Designing a nanobody against a halobacterial DUF59 protein

A glutamate stands on a helix of the target, a DUF59 domain-containing protein from Halobacteria, where the starting nanobody's CDR2 loop meets it. Nearby strands and loops face CDR3.

Target sequence: MSLLGGSEPEFDPVDAFTPDHLPEPGPFVREHDVLAGARHATVHEHVTDAFEEHDVYDATFGYNLARLSLDPRHPDAGFRYAEAADNGSDDVVLRVEFTPTTAFCPQAEPLAVGALRALRSTSEITHDAVELRIAERADNADQINERLATLSADGP

Starting nanobody: QVQLVESGGGSVQAGGSLRLSCAASGYTSSIVAVAWFRQAPGKGDERVAVIGTKYGSTNYADSVKGRFTISQDNAKNTVYLQMNSLKPEDTALYYCASLSIDSYLFKFDNWGQGTQVTVSS

Predicted structure:
């Protein structure tokens, strides 16, 4: 018989698109083709698979970042996605906006960097490029987003 | 409109040093990052180093880590690339590019013409 020290948090189903339980689209995504419904759920599954594969762990909440969007305690945190056309080509960029649970999170930068690296390493995301930014909720979003840009900004 | 002008290229023996400059003019307050790229004969472009202009975040290609240092002087609207311990494989056309605040695609949207660096054995 396994002894349990306590219960794990209850999480929503992975494939649900439930707007009341997702962050509002912020500036990284809202001016582009913001994914909803089945399109969101499909991309989100690939994103969360990448986070699990690369062990992107949120030490603040004690679980893999893949589970953030499913935590009913934080219905306005998580990820939003948009697709954007690359200038002058048929290339499509997946824009990923990460909304953390609070304005102050000391792990926000390493978590965002780790998330971006996971997304750029996976073969499941078939877009021509993927970019991640942290939402304005984070007090240091501007600094973190500069760091993310220096990791991923590309030539022509 | 942003304009970028590179200078400081030239010929140097292996093991030597050069410092490149990328002087920016125009709407320089719109610049959020500046990168150095290089194009060697018969090769594609390589992003060598990037600096964020507000907080000074940096990133380097593995091929230059520990040898090259990107820096900025915001009062002069200039970004530098200090290149130490130069090798013949560093021979390339070096050019800078800037990322404007208006660029939502993470593509550098202003480009310099380049300055030649030649490293002899």
């Amino acid at each position: 018989m396994s002894l349990l020290g306590g219960s794990e948090p209850e999480f929503d189903p992975v494939d649900a698109f439930t707007p009341d339980h997702l962050p509002e689209p912020g500036p990284f995504v809202r001016e582009h083709d913001v994914l909803a419904g089945a399109r969101h759920a499909t991309v989100h599954e690939h994103v969360t698979d990448a986070f699990e594969e690369h062990d992107v762990y949120d030490a603040t909440f004690g679980y893999n970042l893949a589970r953030l969007s499913l935590d009913p305690r934080h219905p306005d945190a998580g990820f939003r996605y948009a697709e954007a056309a690359d200038n002058g080509s048929d290339d499509v960029v997946l824009r990923v906006e990460f909304t953390p649970t609070t304005a102050f999170c000391p792990q926000a930068e390493p978590l965002a960097v780790g998330a971006l690296r996971a997304l750029r390493s996976t073969s499941e995301i078939t877009h021509d490029a993927v970019e991640l930014r942290i939402a304005e909720r984070a007090d240091n979003a501007d600094q973190i987003n500069e760091r993310l840009a220096t990791l991923s900004a590309d030539g022509p | 409109q942003v304009q970028l002008v590179e200078s400081g290229g030239g010929s140097v023996q292996a093991g030597g040093s050069l410092r490149l400059s990328c002087a920016a003019s125009g709407y320089t307050s719109s610049i959020v990052a500046v990168a150095w790229f290089r194009q060697a004969p018969g090769k594609g472009d390589e992003r060598v180093a990037v600096i964020g202009t507000k907080y000074g975040s940096t990133n380097y290609a593995d091929s230059v880590k520990g040898r090259f240092t990107i820096s900025q002087d915001n009062a002069k609207n200039t970004v530098y690339l200090q290149m130490n311990s130069l090798k013949p494989e560093d021979t390339a056309l070096y050019y800078c590019a800037s990322l404007s605040i208006d660029s939502y695609l993470f593509k550098f949207d202003n480009w310099g013409q380049g300055t030649q660096v030649t490293v002899s054995s």

That glutamate is Glu146, with numbering sequential along each chain. All structures and outcomes here are a model's predictions, untested by experiment. Every mutation is in the binder, and each trial is compared with the reference, the best design so far.

What does phenylalanine in place of Thr58 do? The predicted effect is negative. This CDR2 threonine has no steady contact with the target, and the variant cannot be placed reliably, so contacts offer no explanation.

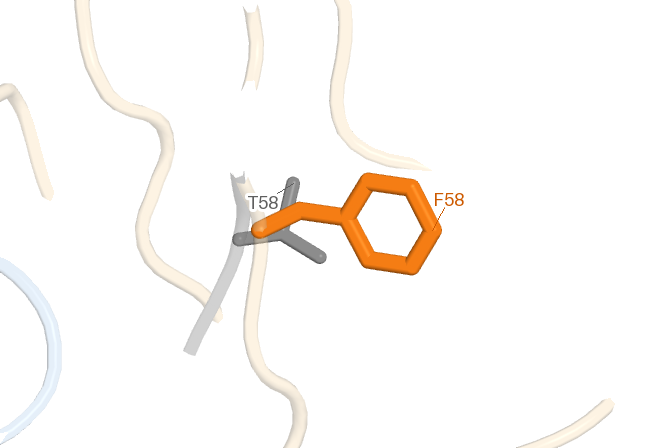
Phenylalanine in place of Thr58, with no target residue near enough to draw; close-ups show old side chains in gray, new ones in orange and target residues in blue. Each close-up shows one of several predicted models, with close polar atoms joined by dashes; some don't hold up in repeat predictions, and the text doesn't count them.

How does lysine in place of Ser57 fare? The design is much less likely to bind, by the model. This CDR2 serine hydrogen-bonds to the target's Glu146 through both backbone and side chain. Lysine might seem a natural partner for glutamate, but no dependable pose emerges, perhaps because the target's Arg147 repels it.

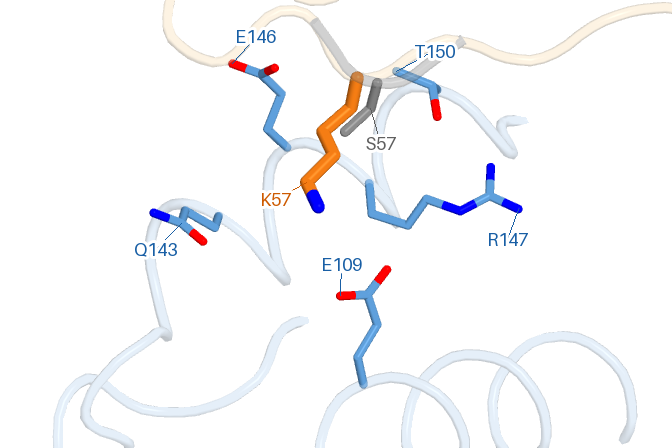
Lysine in place of Ser57, near the target's Glu146 and Arg147.

What about phenylalanine in place of Tyr104, threonine in place of Leu105 and valine in place of Phe108? The set is computed to be strongly unfavorable. These CDR3 residues normally rest on the target's His32, Asp86 and Ala153–Asp154, respectively. The binding position becomes uncertain, possibly through lost nonpolar surface.

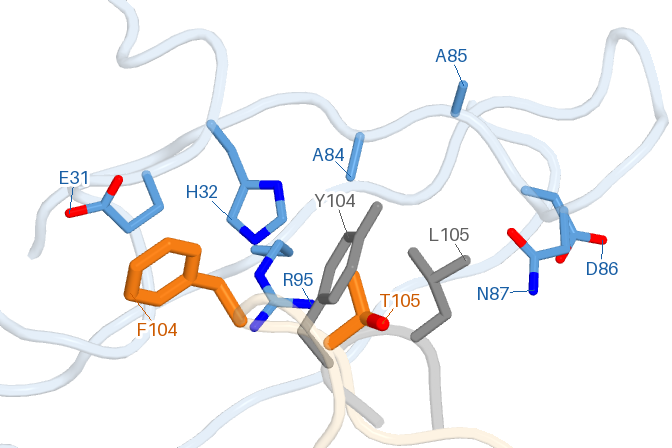
The mutations at 104 and 105, overlaid on the earlier pose near the target's His32, Asp86 and Arg95.

What follows from isoleucine in place of Val50, arginine in place of Ser57 and phenylalanine in place of Tyr104? The predicted effect is strongly negative. Val50, in CDR2, lies against the target's Thr150 in the reference, but the variant finds no clear pose. Positive charge at 57 is again a suspect, though the mutations cannot be separated.

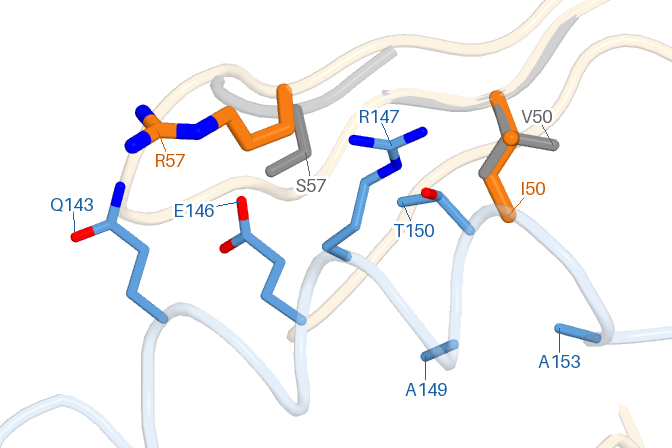
The mutations at 50 and 57, overlaid on the earlier pose near the target's Glu146, Arg147 and Thr150.

Consider tryptophan in place of Tyr55, serine in place of Gly56 and tyrosine in place of Phe108: what happens? By the model, binding is less likely. In CDR2, Tyr55 covers the target's Asp142, Gln143 and Glu146, and its backbone joins that of Gly56 in hydrogen-bonding to Glu146. Extra bulk may distort this turn, although the new pose is too uncertain to tell.

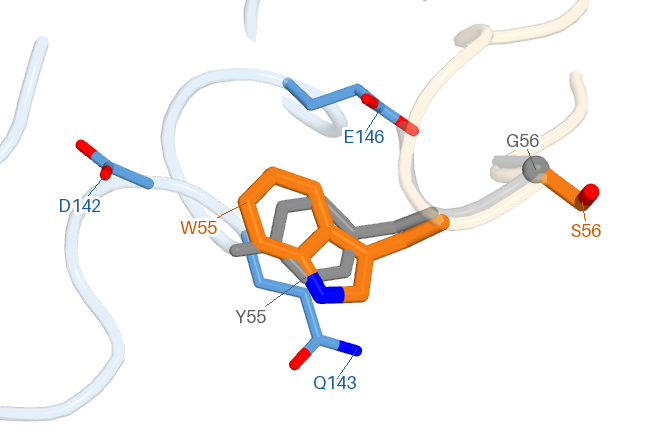
The mutations at 55 and 56, beside the target's Asp142, Gln143 and Glu146.

How do leucine in place of Ala33, glycine in place of Leu105 and asparagine in place of Phe106 perform? They are computed to be very unfavorable, leaving no reliable pose. Ala33, in CDR1, has no steady target contact, whereas Phe106 nestles among the target's Phe28, Arg95, Glu131 and Arg133. Stripping away adjacent hydrophobic side chains plausibly costs CDR3 its grip.

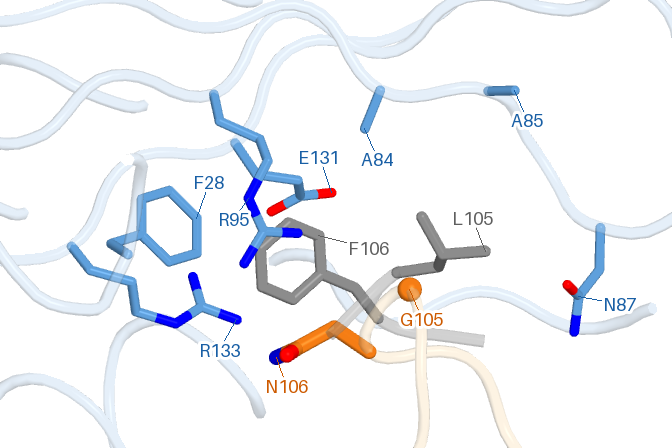
The mutations at 105 and 106, overlaid on the earlier pose near the target's Phe28, Arg95 and Glu131.

What does valine in place of Tyr55 do alone? Binding becomes far less likely, by the model. The variant has no settled position, suggesting that a short, branched side chain cannot replace a flat ring along the target's helix.

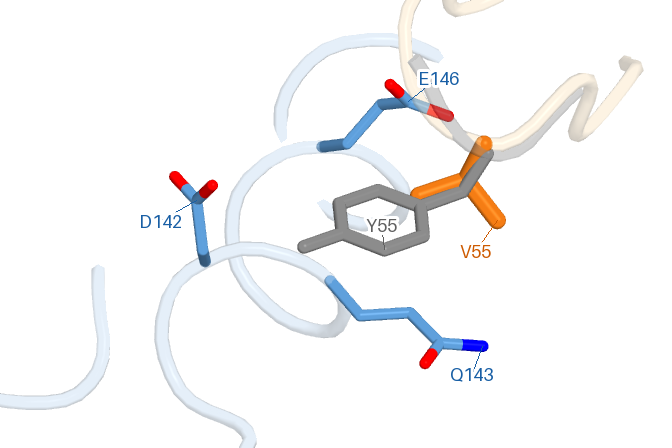
Valine in place of Tyr55, overlaid on the earlier pose near the target's Asp142, Gln143 and Glu146.

What comes of leucine in place of Ser57, serine in place of Tyr104 and tyrosine in place of Phe108? The predicted effect is positive, and this becomes the reference. Leu57 gives up serine's side-chain hydrogen bond but keeps the backbone one, and lies against the target's Glu146 and Arg147, whose carbon stems may suit an uncharged partner. Ser104 loses the target's His32 while retaining a backbone bond to Arg95. Tyr108 trades contact with the target's Asp154 for a hydrogen bond to the Ala153 backbone. Elsewhere, the binder's Arg47 gains a salt bridge to Asp154, and its Thr58 a backbone bond to Arg147. The mutations share the credit.

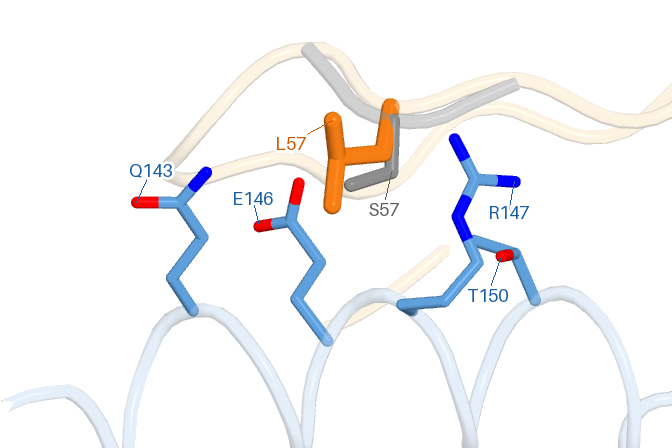
Leucine in place of Ser57, beside the target's Gln143, Glu146 and Arg147.

How about arginine in place of Ile101, serine in place of Phe106 and glutamate in place of Lys107? This CDR3 combination is computed to be highly unfavorable and cannot be positioned with confidence. Ile101 has no steady contact to lose, but Phe106 supplies packing and Lys107 forms a salt bridge with the target's Asp91, which glutamate would probably repel.

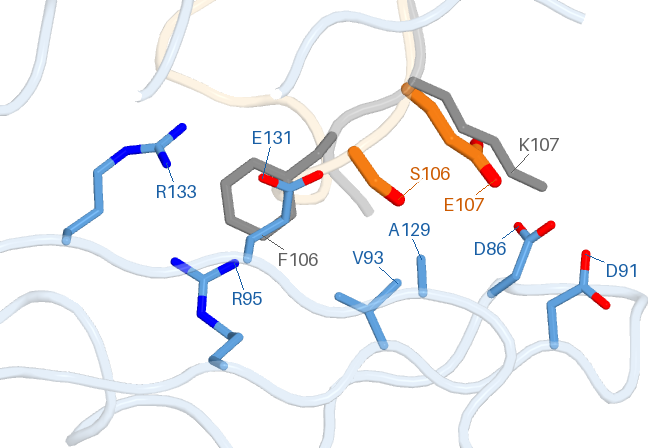
The mutations at 106 and 107, overlaid on the earlier pose near the target's Asp91, Arg95 and Glu131.

What results from valine in place of Thr53, threonine in place of Leu99 and asparagine in place of Leu105? The model finds the design less likely to bind. Position 53, in CDR2, still grazes the target's Glu146, while 99, in CDR3, loses a faint touch on Ala153. Where leucine at 105 spans the target's Ala84, Ala85, Asp86 and Val93, asparagine keeps only Asp86. This shrunken packing may be responsible, though the binder's Thr58 also loses its bond to Arg147.

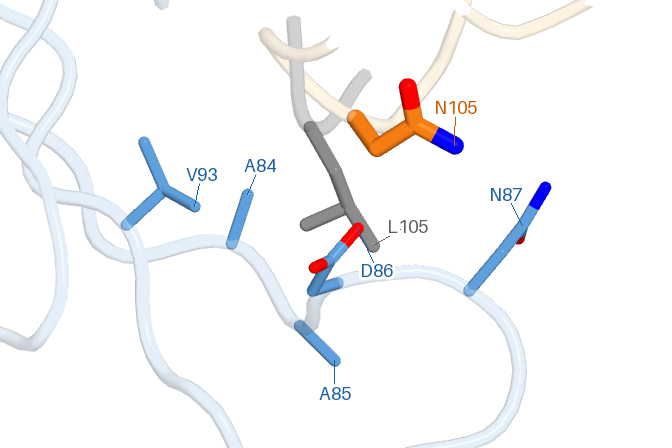
Asparagine in place of Leu105, near the target's Ala84, Ala85, Asp86 and Val93.

What do asparagine in place of Tyr55, tyrosine in place of Asn59 and arginine in place of Tyr108 bring? Their predicted effect is sharply negative. Asn59, in CDR2, only brushes the target's Thr150 and Leu151, so the missing rings at 55 and 108 seem likelier causes, but no trustworthy pose confirms this.

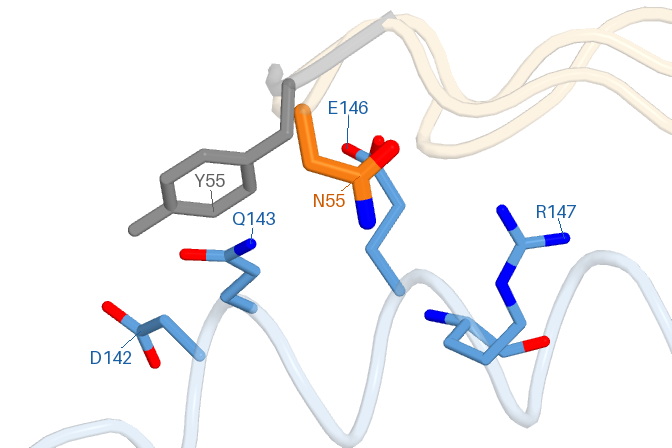
Asparagine in place of Tyr55, overlaid on the earlier pose near the target's Asp142, Gln143 and Glu146.

And arginine in place of Tyr55, methionine in place of Asn59 and asparagine in place of Tyr108? This design is much less likely to bind, by the model, and its placement is unresolved. Arginine at 55 could in principle pair with the target's Asp142 or Glu146, yet that prospect does not rescue the combination.

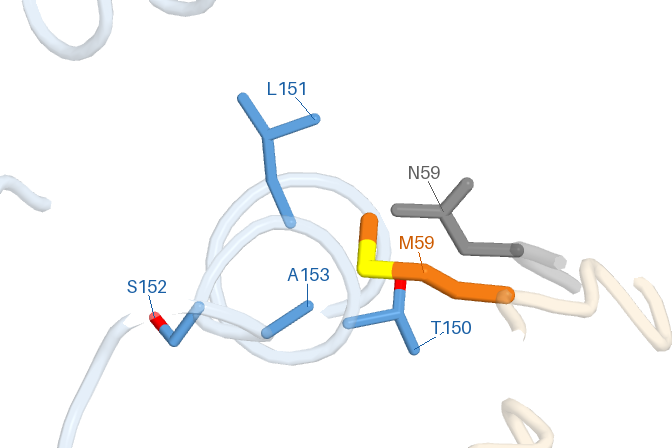
Methionine in place of Asn59, near the target's Thr150 and Leu151.

What happens with just isoleucine in place of Ala33? It is computed to be strongly unfavorable, with no credible pose. Alanine has no lasting target contact, so contacts do not explain this; a larger side chain may crowd the binder's neighboring loops.

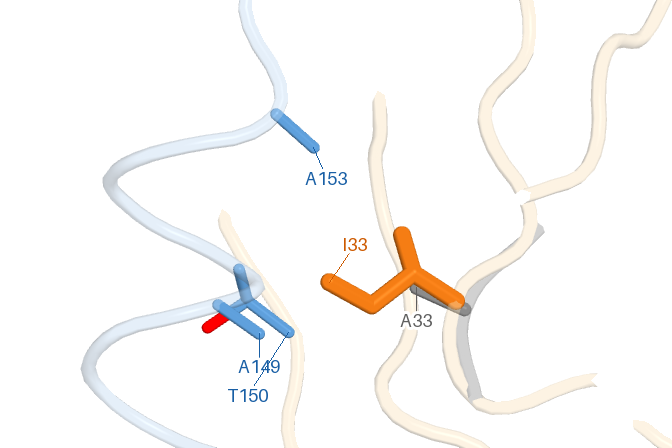
Isoleucine in place of Ala33, overlaid on the earlier pose near the target's Ala149, Thr150 and Ala153.

Where do isoleucine in place of Thr53, arginine in place of Phe106 and isoleucine in place of Tyr108 lead? The predicted effect is heavily negative, and the pose is uncertain. Thr53 contributes little contact, but arginine at 106 brings positive charge toward the target's Arg95, and isoleucine at 108 lacks a hydroxyl to offer its Ala153. Either could matter.

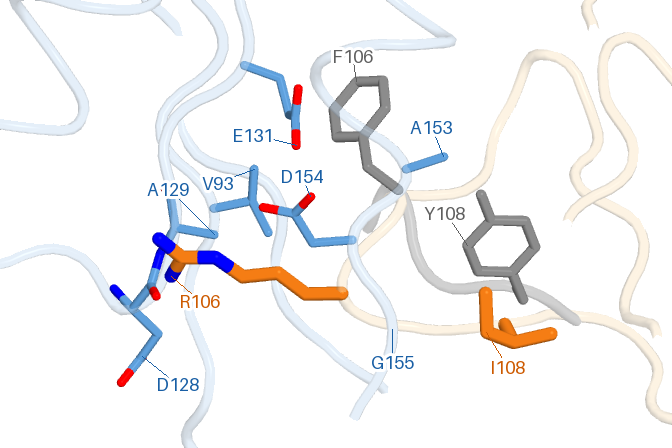
The mutations at 106 and 108, overlaid on the earlier pose near the target's Glu131, Ala153 and Asp154.

How do asparagine in place of Ser100, arginine in place of Ile101 and isoleucine in place of Phe106 fare? The design is more likely to bind, by the model, and becomes the reference. CDR3 positions 100 and 101 make no steady contact before or after. Ile106 settles on the target's Asp86, Asp91 and Val93, while the binder's Leu105 leaves Ala84 and Ala85 for Phe28 and Glu131, formerly phenylalanine's partners. The binder's Ser104 exchanges its Arg95 bond for contact with Asp86. This repacking may explain the gain, though no mutation is isolated.

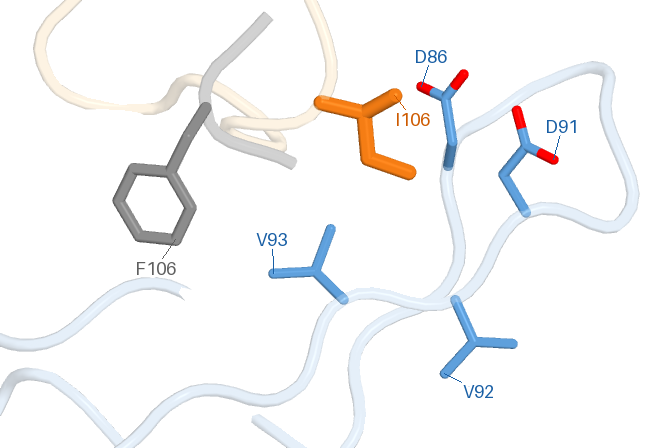
Isoleucine in place of Phe106 near the target's Asp86, Asp91 and Val93, with the old binder overlaid on the new pose.

What does asparagine in place of Leu99 do? It is computed to be favorable and is carried into the reference. Leucine only skims the target's Ala149, and asparagine has no steady partner. However, the binder's Leu105 gains a backbone bond to Asp86 and packing on Arg95, and its Ile106 reaches Glu131. The benefit therefore seems indirect, perhaps through loop shape.

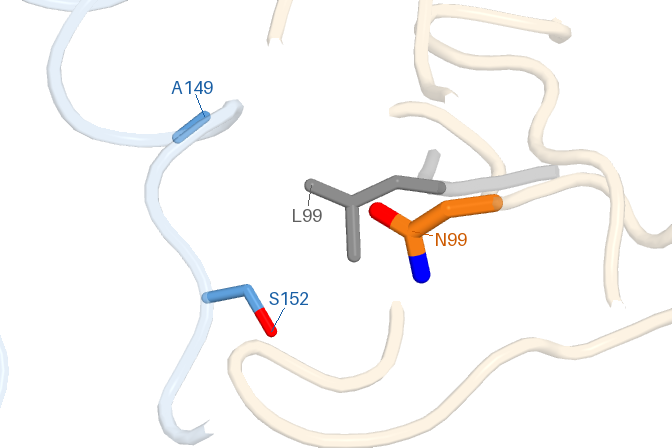
Asparagine in place of Leu99, near the target's Ala149 and Ser152.

What about arginine in place of Ser104, serine in place of Ile106 and glutamate in place of Lys107? By the model, binding is far less likely. In the reference, Ser104 hydrogen-bonds to the target's Asp86, Ile106 packs around Val93, and Lys107 pairs with Asp91. Disturbing these together plausibly explains why no firm pose remains.

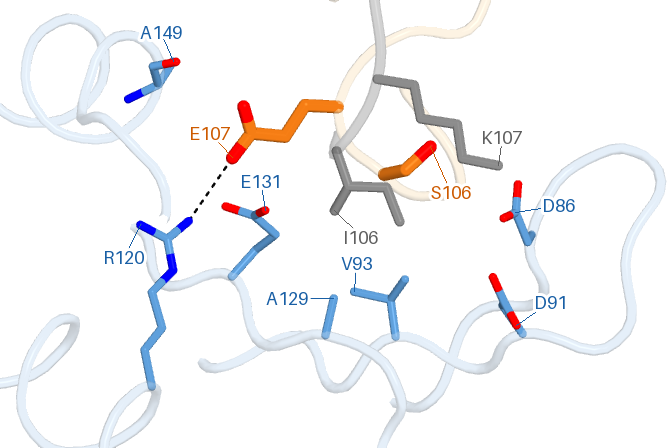
The mutations at 106 and 107, near the target's Asp86, Asp91 and Val93.

What does threonine in place of Lys107 do? The predicted effect is strongly negative. The salt bridge to the target's Asp91 disappears, leaving only a glancing touch on Asp86. The binder also loses contacts from Ser104 to Asp86, Leu105 to Phe28 and Leu57 to Gln143, suggesting that lysine steadies the wider interface.

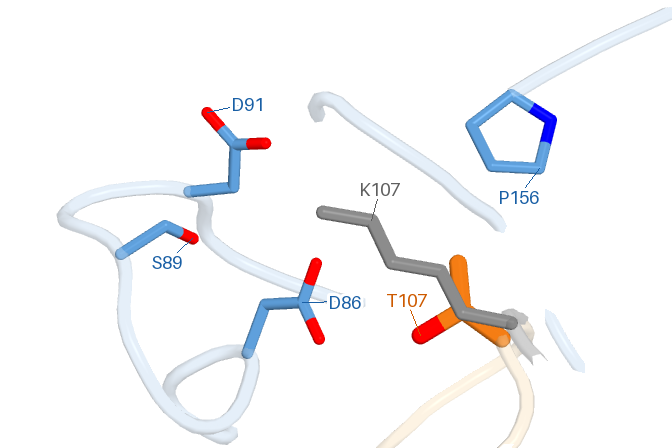
Threonine in place of Lys107, near the target's Asp86, Ser89 and Asp91.

The best design carries Leu57, Asn99, Asn100, Arg101, Ser104, Ile106 and Tyr108. By the model, it is far more likely to bind than the start, and its interface is confidently placed.

Final nanobody: QVQLVESGGGSVQAGGSLRLSCAASGYTSSIVAVAWFRQAPGKGDERVAVIGTKYGLTNYADSVKGRFTISQDNAKNTVYLQMNSLKPEDTALYYCASNNRDSSLIKYDNWGQGTQVTVSS

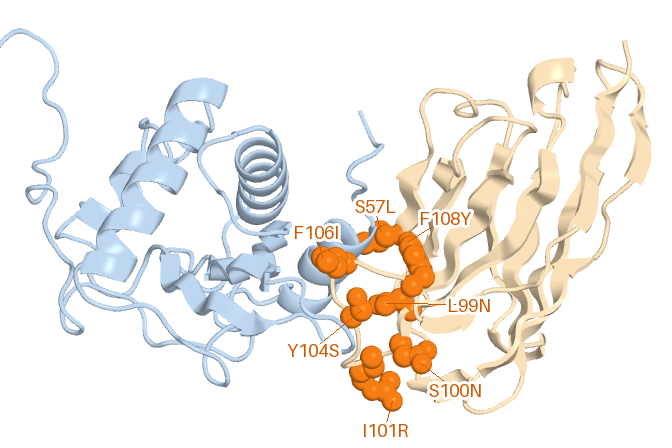
The final complex, with the target pale blue, the binder pale orange and side chains differing from the start as orange spheres.

Along the target's helix, the predictions favor CDR2 backbone hydrogen bonds to Glu146, with the binder's Lys54 pairing with Asp142 and its Val50, Asn59 and framework Arg47 engaging Thr150. They favor tyrosine at binder position 55 and an uncharged residue such as leucine at 57. Against the target's strands and loops, they favor hydrophobic side chains at 105 and 106, serine at 104 to bond with Asp86, and lysine at 107 to pair with Asp91. Asparagine is preferred to leucine at 99, while Tyr108 is retained without a steady final contact.

The predictions argue against bulk at binder positions 33 and 58, positive charge at 57, and replacing Tyr55 or Lys107. Polar side chains at 105 or 106 also look unfavorable, though that evidence comes only from combined mutations.